Reshaping a minibinder against phosphoglycolate phosphatase

Our target is phosphoglycolate phosphatase from Lachnospiraceae.

Target sequence: MIKAVVFDLDGTLLNTLDALSYCMSLTMKYFGFKDIDKEHTKYFVGEGAQKFVDRSLIYNGDTHLEFSKEAYEVYNDFFSKYCLVDVKPYEGITELLDELKKLNIKTVVLSNKSQEGVEKNINNIIGENVFDLLYGEREGIPKKPDPTSLNMIIKELGLSKDEILYVGDTATDMLTALAAEVKSVGVLWGFRDKKELRENKADFIINTPEEIIDIIKGI

Starting binder: MDEEMTEEERRRELRERLERLMERLRHLRRELARGGLDPDLARLVMKIIFSIIRRIKEVMEELAQ

Here is the predicted structure of the unmutated complex.
């Protein structure tokens, strides 16, 4: 029986695309580089802020990453100011979290976003003390798709891998679940498409958050 | 390997890097001169400008060899 659900943040719980794109647009403008469209942004995010910056620089022809450190510092300054702009939960997320609470199922956030960014987004947009654990990127701990953080969450909750459902919208999420030997749910409302989720071995692929309750009851 | 790069290729790459550094420096100076930056961002931009100037000097020294 499922006793905990672990969620990705960007593209799964919260629609952060506009905020992330805006922060990067401001950053690129300061260096005199071209803007990054939202379609490229969807593929550049998910592996941490430094990767997002570096991919944006490479897209602009800075193939040797001459400005990687400086652009990262500028990006983080804009992120601290604008990371919440137009950020909202996806339709059905709030209701899902309420239902999981009624079922006494624990909820956890696991993201490659900075710990501070995770806390700021979740606490301001969804609420404080809604999630049992919030895991962002932390120094010395490998990012997803490395399963280390997910394995640490399972151990901290005192659960077995069969009691965990991992929910995300990208290949990175599906690969994390595979590496941790945890069942995965790929969601279609986020940044990536059904083909990517299927090719990366999602155990379930769903259109609405409500379907997660059906999966839990059917397991 | 870099050690097998011709002297002409090395100098060309240094000149191209110098042009990119100069272009970014000009752009950042214009942004700073426009004003309207909060104090923390202005300080960060100044730090970046000094870093770029140092790199320009290093490239020019290599080209002088």
């Amino acid at each position: 029986m499922i006793k905990a659900v672990v969620f990705d943040l960007d593209g799964t719980l919260l629609n952060t695309l506009d905020a992330l794109s805006y922060c990067m647009s401001l950053t690129m403008k300061y260096f005199g580089f071209k803007d990054i469209d939202k379609e490229h942004t969807k593929y550049f995010v998910g592996e941490g802020a430094q990767k997002f910056v570096d991919r944006s620089l490479i897209y602009n022809g800075d193939t040797h990453l001459e400005f990687s450190k400086e652009a990262y510092e500028v990006y983080n300054d804009f992120f601290s100011k604008y990371c919440l702009v137009d950020v909202k939960p996806y339709e059905g997320i709030t209701e899902l979290l309420d239902e999981l609470k009624k079922l006494n199922i624990k909820t956890v956030v696991l993201s490659n976003k900075s710990q501070e960014g995770v806390e700021k987004n979740i606490n301001n947009i969804i609420g404080e003390n809604v999630f049992d654990l919030l895991y962002g990127e932390r120094e010395g701990i490998p990012k997803k798709p490395d399963p280390t953080s997910l394995n640490m969450i399972i151990k901290e909750l005192g659960l077995s891998k069969d009691e965990i459902l991992y929910v995300g919208d990208t290949a990175t999420d599906m690969l994390t679940a595979l590496a941790a030997e945890v069942k995965s749910v790929g969601v279609l409302w986020g940044f990536r498409d059904k083909k990517e989720l299927r090719e990366n071995k999602a155990d379930f692929i769903i259109n609405t958050p409500e379907e997660i309750i059906d999966i839990i009851k059917g397991i | 390997m870099d050690e097998e790069m011709t002297e002409e290729e090395r100098r060309r790459e240094l000149r191209e890097r110098l042009e990119r550094l100069m272009e970014r420096l000009r752009h950042l100076r214009r942004e700073l001169a426009r004003g309207g930056l909060d104090p923390d961002l202005a300080r960060l931009v100044m730090k970046i400008i000094f870093s770029i100037i140092r790199r320009i000097k290093e490239v020019m020294e290599e080209l002088a060899q």

Every structure and every effect on binding here is a computer prediction, not a measurement.

The first trial changes the binder's Ile48 to Tyr. This isoleucine, on the second helix, rests against the target's Glu70. In this binder, the mutation is predicted to reduce binding sharply. The model finds no reliable way to place the variant, perhaps because the ring is too bulky for the space.

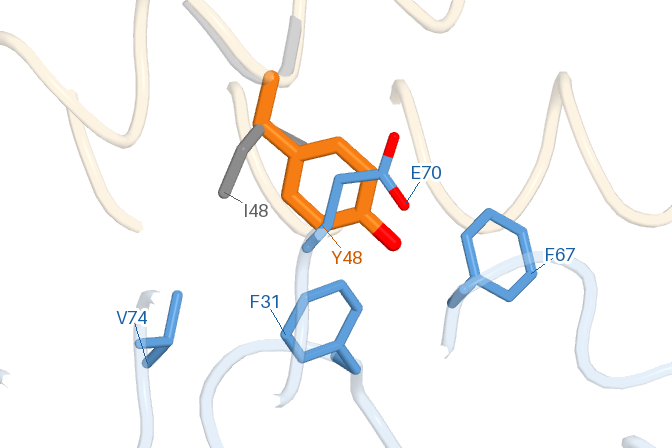
Ile48 to Tyr, laid onto the earlier pose near target Phe31, Phe67, Glu70 and Val74, with the old side chain gray, the new one orange and target residues blue. The close-ups each come from a single predicted structure, whose polar contacts are dashed; the text goes by what most predictions agree on, which may be fewer bonds.

Now to the binder's first helix, and His27 to Ser. The histidine hydrogen-bonds to the target backbone at Lys29 and Gly32 and lies against Tyr30, Phe31 and Gly32. Benchmarked against the running best, the variant ranks far lower for predicted binding. No convincing complex emerges. Possibly the interface, as it stands, cannot spare the ring's packing.

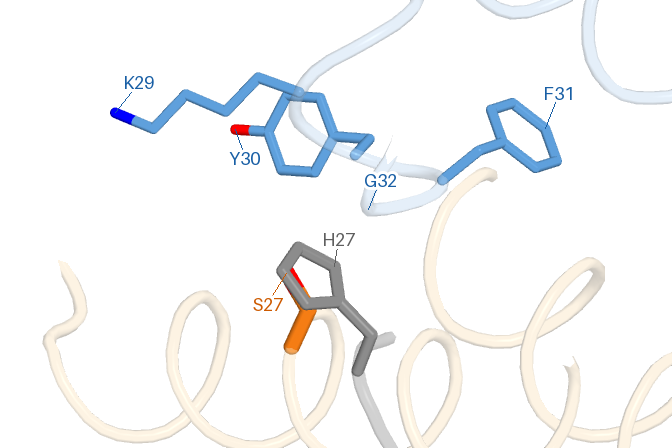
His27 to Ser, with target Lys29, Tyr30, Phe31 and Gly32.

Next is Arg55 to Pro, on the binder's second helix. The arginine forms salt bridges with the target's Glu66 and Glu70 and a hydrogen bond to the Glu66 backbone. The model says this greatly weakens the interface, leaving the binder's placement uncertain. Proline has no charge and tends to break helices, and either could be responsible.

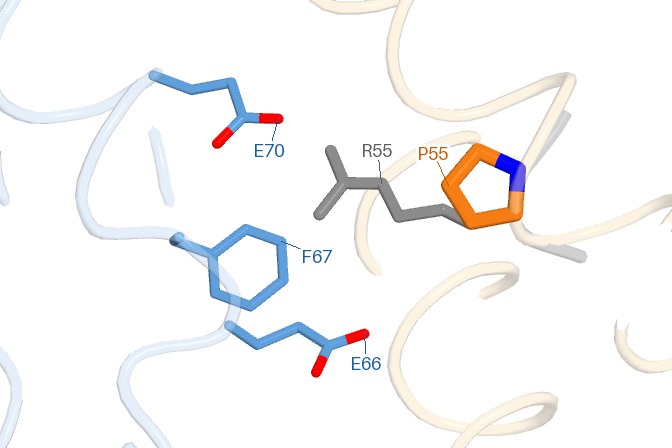
Arg55 to Pro, with target Glu66, Phe67 and Glu70.

We stay with that arginine and its glutamate partners, and try Arg55 to Tyr. The variant's predicted binding underperforms the running best. The binder settles in a different pose, with the tyrosine against the target's Glu39 and His40. Tyrosine fits a helix much more readily than proline, so the lost positive charge looks like part of the problem in both trials.

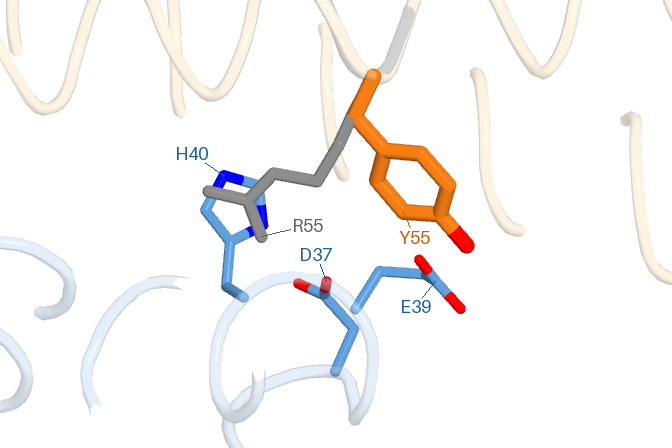
Arg55 to Tyr, with the old binder laid onto the new pose near target Asp37, Glu39 and His40.

The next trial combines His27 to Ser with Ser51 to Arg. The binder's histidine, you will recall, meets the target from Lys29 to Gly32, while Ser51, on the second helix, hydrogen-bonds to the target's Glu70. In this binder, the pair boosts predicted binding, and both mutations enter the running best.

Ser27 hydrogen-bonds to the target backbone at Lys29, Tyr30 and Gly32 and touches Phe31. Arg51 forms salt bridges with the target's Glu70 and Glu73, despite having Lys69 nearby, and the binder's Lys47 gives up its bridge to Glu73. Since Ser27 alone fares so poorly, the arginine makes the difference in this background, probably by securing that acidic patch. We cannot tell whether the serine adds anything, because Arg51 is never tried with the histidine.

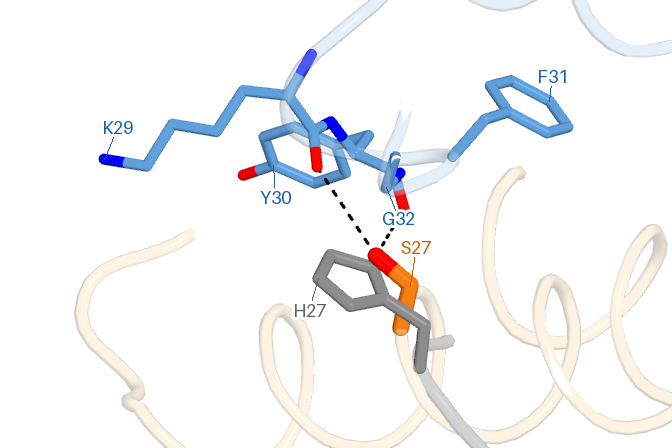
His27 to Ser in the double mutant, with target Lys29, Tyr30, Phe31 and Gly32.

Now Leu41 to Met, near the start of the binder's second helix, where the leucine touches the target's Asp77 and Phe78. Benchmarked against the running best, the variant ranks higher for predicted binding, so we carry it forward. Methionine keeps those partners and also reaches the target's Tyr30, although the binder's Leu37 slips off Tyr30 and its Glu31 off Lys29. A longer, flexible hydrophobic chain seems better able to span the gap between the aromatic rings.

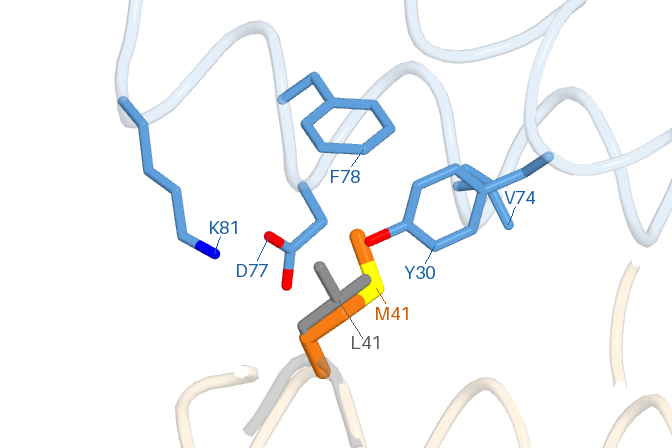
Leu41 to Met, with target Tyr30, Val74, Asp77, Phe78 and Lys81.

Back on the binder's first helix, we take Leu28 to Ala. The leucine sits against the target's Tyr30 and Phe31. The model says the interface is severely weakened, and it cannot dock the variant with any certainty. Alanine suits a helix well, so the likely cost is the loss of hydrophobic cover over those rings.

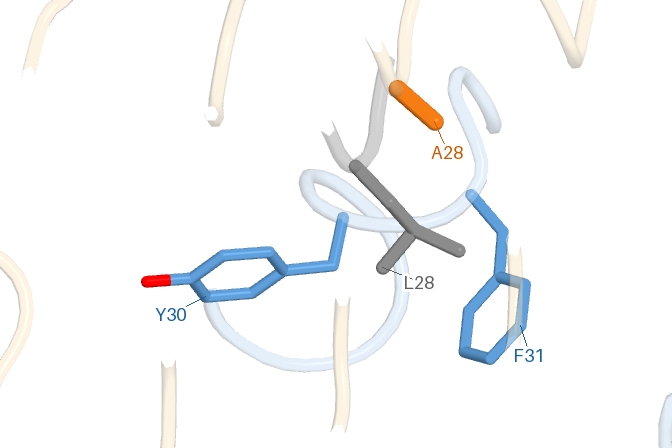
Leu28 to Ala, with target Tyr30 and Phe31.

Then comes Arg51 to Tyr, replacing the binder's salt bridges to the target's Glu70 and Glu73. The variant's predicted binding falls far short of the running best, with no dependable pose. A neutral ring cannot balance the glutamates' charge, which fits the idea that this version of the binder relies on the arginine.

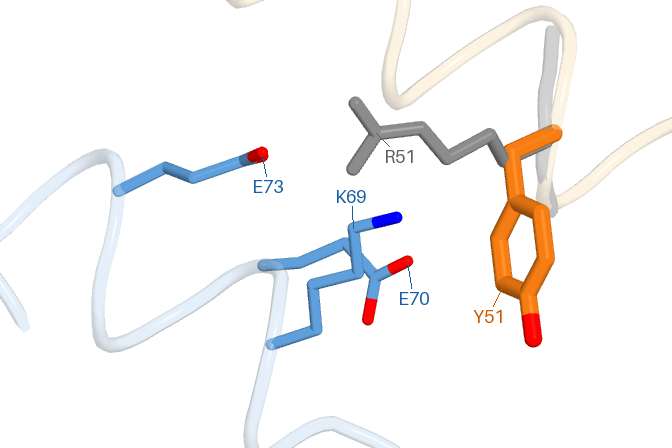
Arg51 to Tyr, laid onto the earlier pose near target Lys69, Glu70 and Glu73.

Here we pair Val45 to Ala with Arg55 to Lys, both on the binder's second helix. The valine touches the target's Tyr30, and the arginine engages Glu66 and Glu70. In this binder, the combination reduces predicted binding.

Ala45 trades its packing for a backbone hydrogen bond to Tyr30. Lys55 holds on to Glu66 but misses Glu70, and the binder's Ser27 shifts its hydrogen bonding to the target's Phe31 backbone. The smaller hydrophobic group or the lysine's shorter reach could each be the cause, and this trial cannot separate them.

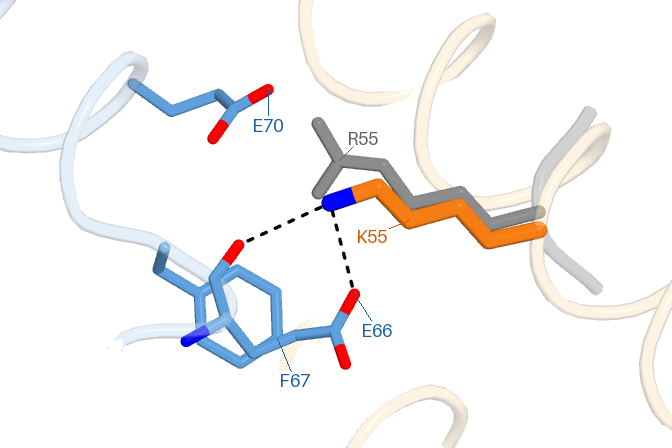
Arg55 to Lys, with target Glu66, Phe67 and Glu70.

Next, Ser27 to Asp, where the binder's serine hydrogen-bonds to the target backbone at Lys29, Tyr30 and Gly32. Benchmarked against the running best, the variant ranks much lower for predicted binding and yields no trustworthy complex. This stretch probably presents carbonyl oxygens, which would make poor neighbors for a negative charge.

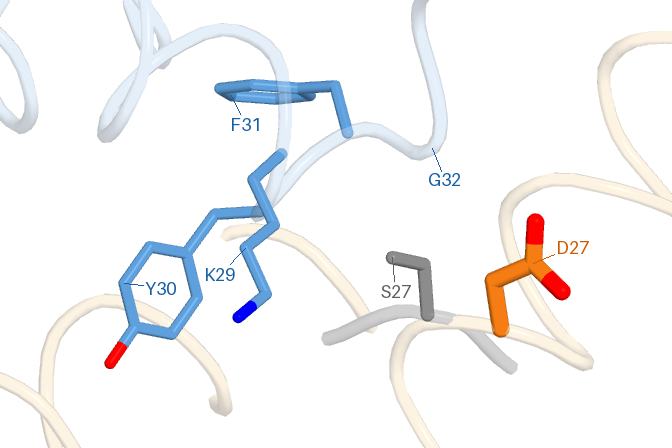
Ser27 to Asp, with target Lys29, Tyr30, Phe31 and Gly32.

We turn to Ile52 to Phe, on the binder's second helix, where the isoleucine touches the target's Phe67. The model says this strengthens the interface, and the variant becomes the running best.

The new ring lies against the target's Phe31, Phe67 and Glu70, apparently filling space that isoleucine leaves open beside the aromatics. The neighbors adjust too. The binder's Arg20 picks up a salt bridge to the target's Glu66 and contact with Phe67, while its Arg55 and Leu21 let go of Glu66.

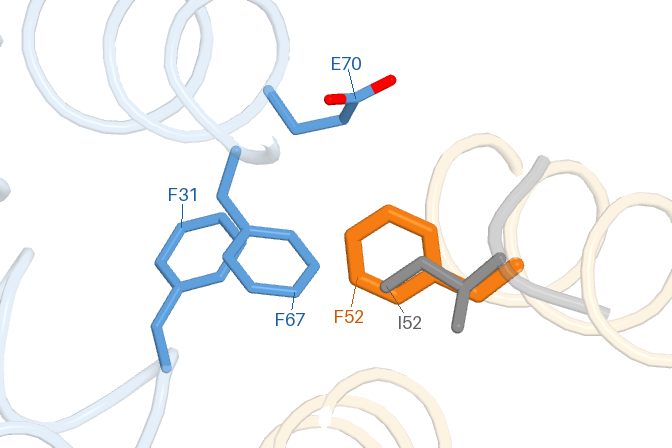
Ile52 to Phe, with target Phe31, Phe67 and Glu70.

One helical turn away, we try Ile48 to Asn. The binder's isoleucine now touches the target's Phe31 as well as Glu70. Predicted binding badly underperforms the running best, and the model cannot settle on a pose. Asparagine is similar in size but polar. Taken with the tyrosine result, this suggests a site that needs a side chain both compact and hydrophobic.

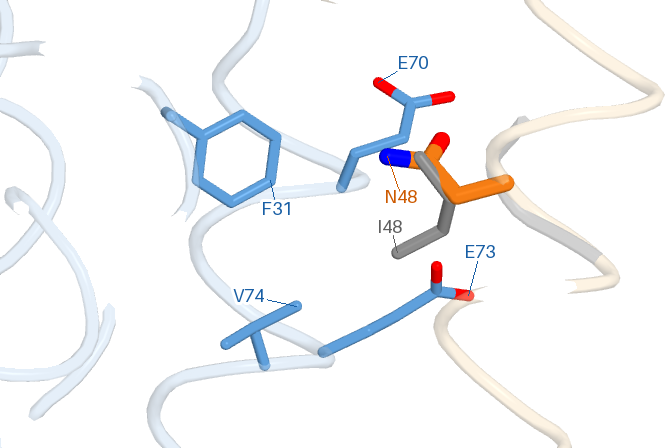
Ile48 to Asn, laid onto the earlier pose near target Phe31, Glu70, Glu73 and Val74.

Now we make Glu31 to Met and Leu44 to Lys together. The binder's Glu31, on the first helix, touches the target's Lys29 and Tyr30, and its Leu44, on the second, touches Glu73 and Val74. In this binder, the pair is predicted to reduce binding drastically, with no credible placement. Lysine may put a charge where Val74 needs a hydrophobic partner, or the glutamate may be missed beside Lys29. We cannot assign the loss to either.

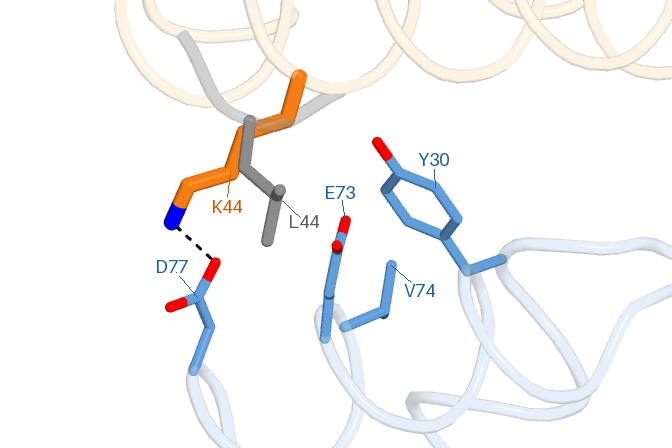
Leu44 to Lys, with target Tyr30, Glu73, Val74 and Asp77.

Another trial joins Leu28 to Trp with Arg51 to Met. The binder's leucine covers the target's Tyr30 and Phe31, with a backbone hydrogen bond to Tyr30, and its arginine bridges Glu70 and Glu73. Benchmarked against the running best, the variant ranks far lower for predicted binding, and its pose is unresolved. Tryptophan may crowd the rings, while methionine removes the charge. Either could be enough.

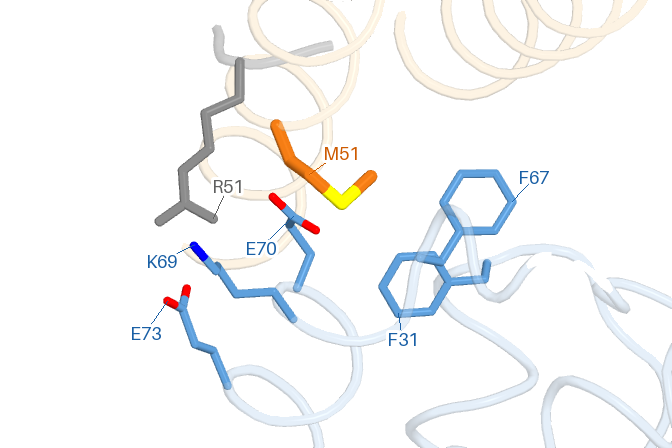
Arg51 to Met, with target Phe31, Phe67, Lys69, Glu70 and Glu73.

Next are Arg17 to Lys and Ser27 to Ala, both on the binder's first helix. The arginine forms a salt bridge with the target's Glu66, and the serine bonds to the backbone at Lys29, Tyr30 and Gly32. The model says the interface stays about as strong, so we keep the running best as it is.

Lys17 only grazes Glu66, and Ala27 simply rests on the target's Phe31. Unless the mutations offset each other, neither the old salt bridge nor the serine's hydrogen bonds seem essential. With Arg51 in place, being small and uncharged may be enough at position 27.

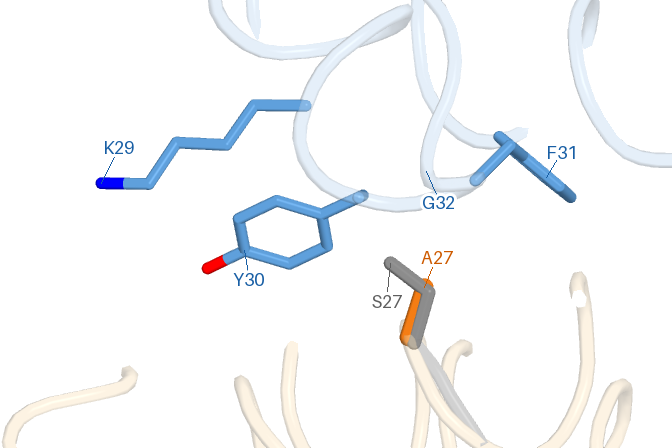
Ser27 to Ala, with target Lys29, Tyr30, Phe31 and Gly32.

Now consider Arg24 to Met, on the same helix. The binder's arginine lies across the target's Phe31, Phe33 and Phe67 and hydrogen-bonds to the Phe31 backbone. The variant's predicted binding underperforms the running best. Methionine touches the same rings but loses the hydrogen bond, and the binder's Arg20 also releases Glu66 and Phe67. Packing alone seems insufficient here, and the arginine's charged tip probably helps hold the helix in position.

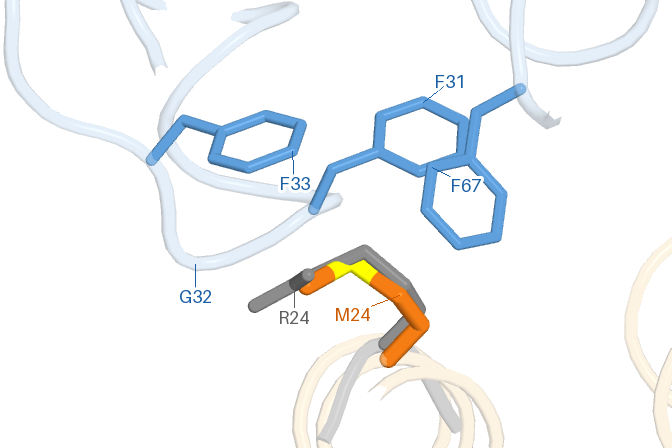
Arg24 to Met, with target Phe31, Gly32, Phe33 and Phe67.

Our best design overall therefore carries His27 to Ser, Leu41 to Met, Ser51 to Arg and Ile52 to Phe. Its predicted binding is far better than the starting binder's, and the model is confident of its interface.

Final binder: MDEEMTEEERRRELRERLERLMERLRSLRRELARGGLDPDMARLVMKIIFRFIRRIKEVMEELAQ

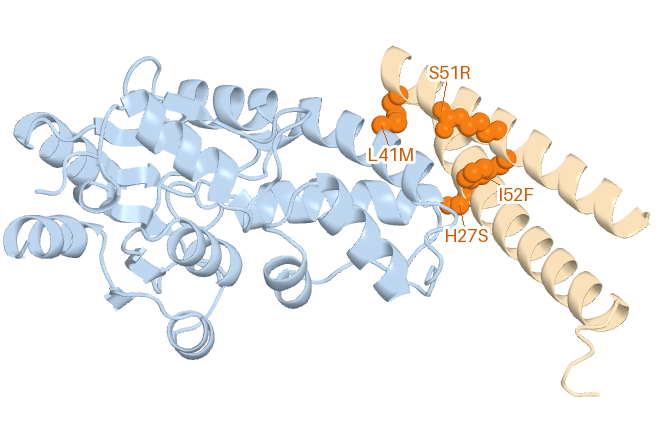
The whole final complex, with the target pale blue, the binder pale orange and the side chains that differ from the start as orange spheres.

So what does this target want? The predictions favor well-fitted hydrophobic cover for its aromatic residues, Tyr30, Phe31, Phe33, Phe67 and Phe78. On the binder, that means leucine at 28, flexible methionine at 41, compact isoleucine at 48 and a phenylalanine ring at 52. Leu44 and Val45 look worth keeping, though each is changed only alongside another mutation.

The predictions also favor arginine at binder positions 51 and 55, facing the target's Glu70 and Glu73, and at 24, where it both lies on the rings and bonds to the backbone. Once Arg51 is present, a small neutral residue serves at 27. They argue against a negative charge at 27, shrinking Leu28, a bulky or polar residue at 48, and trading away any of those arginines for an uncharged side chain.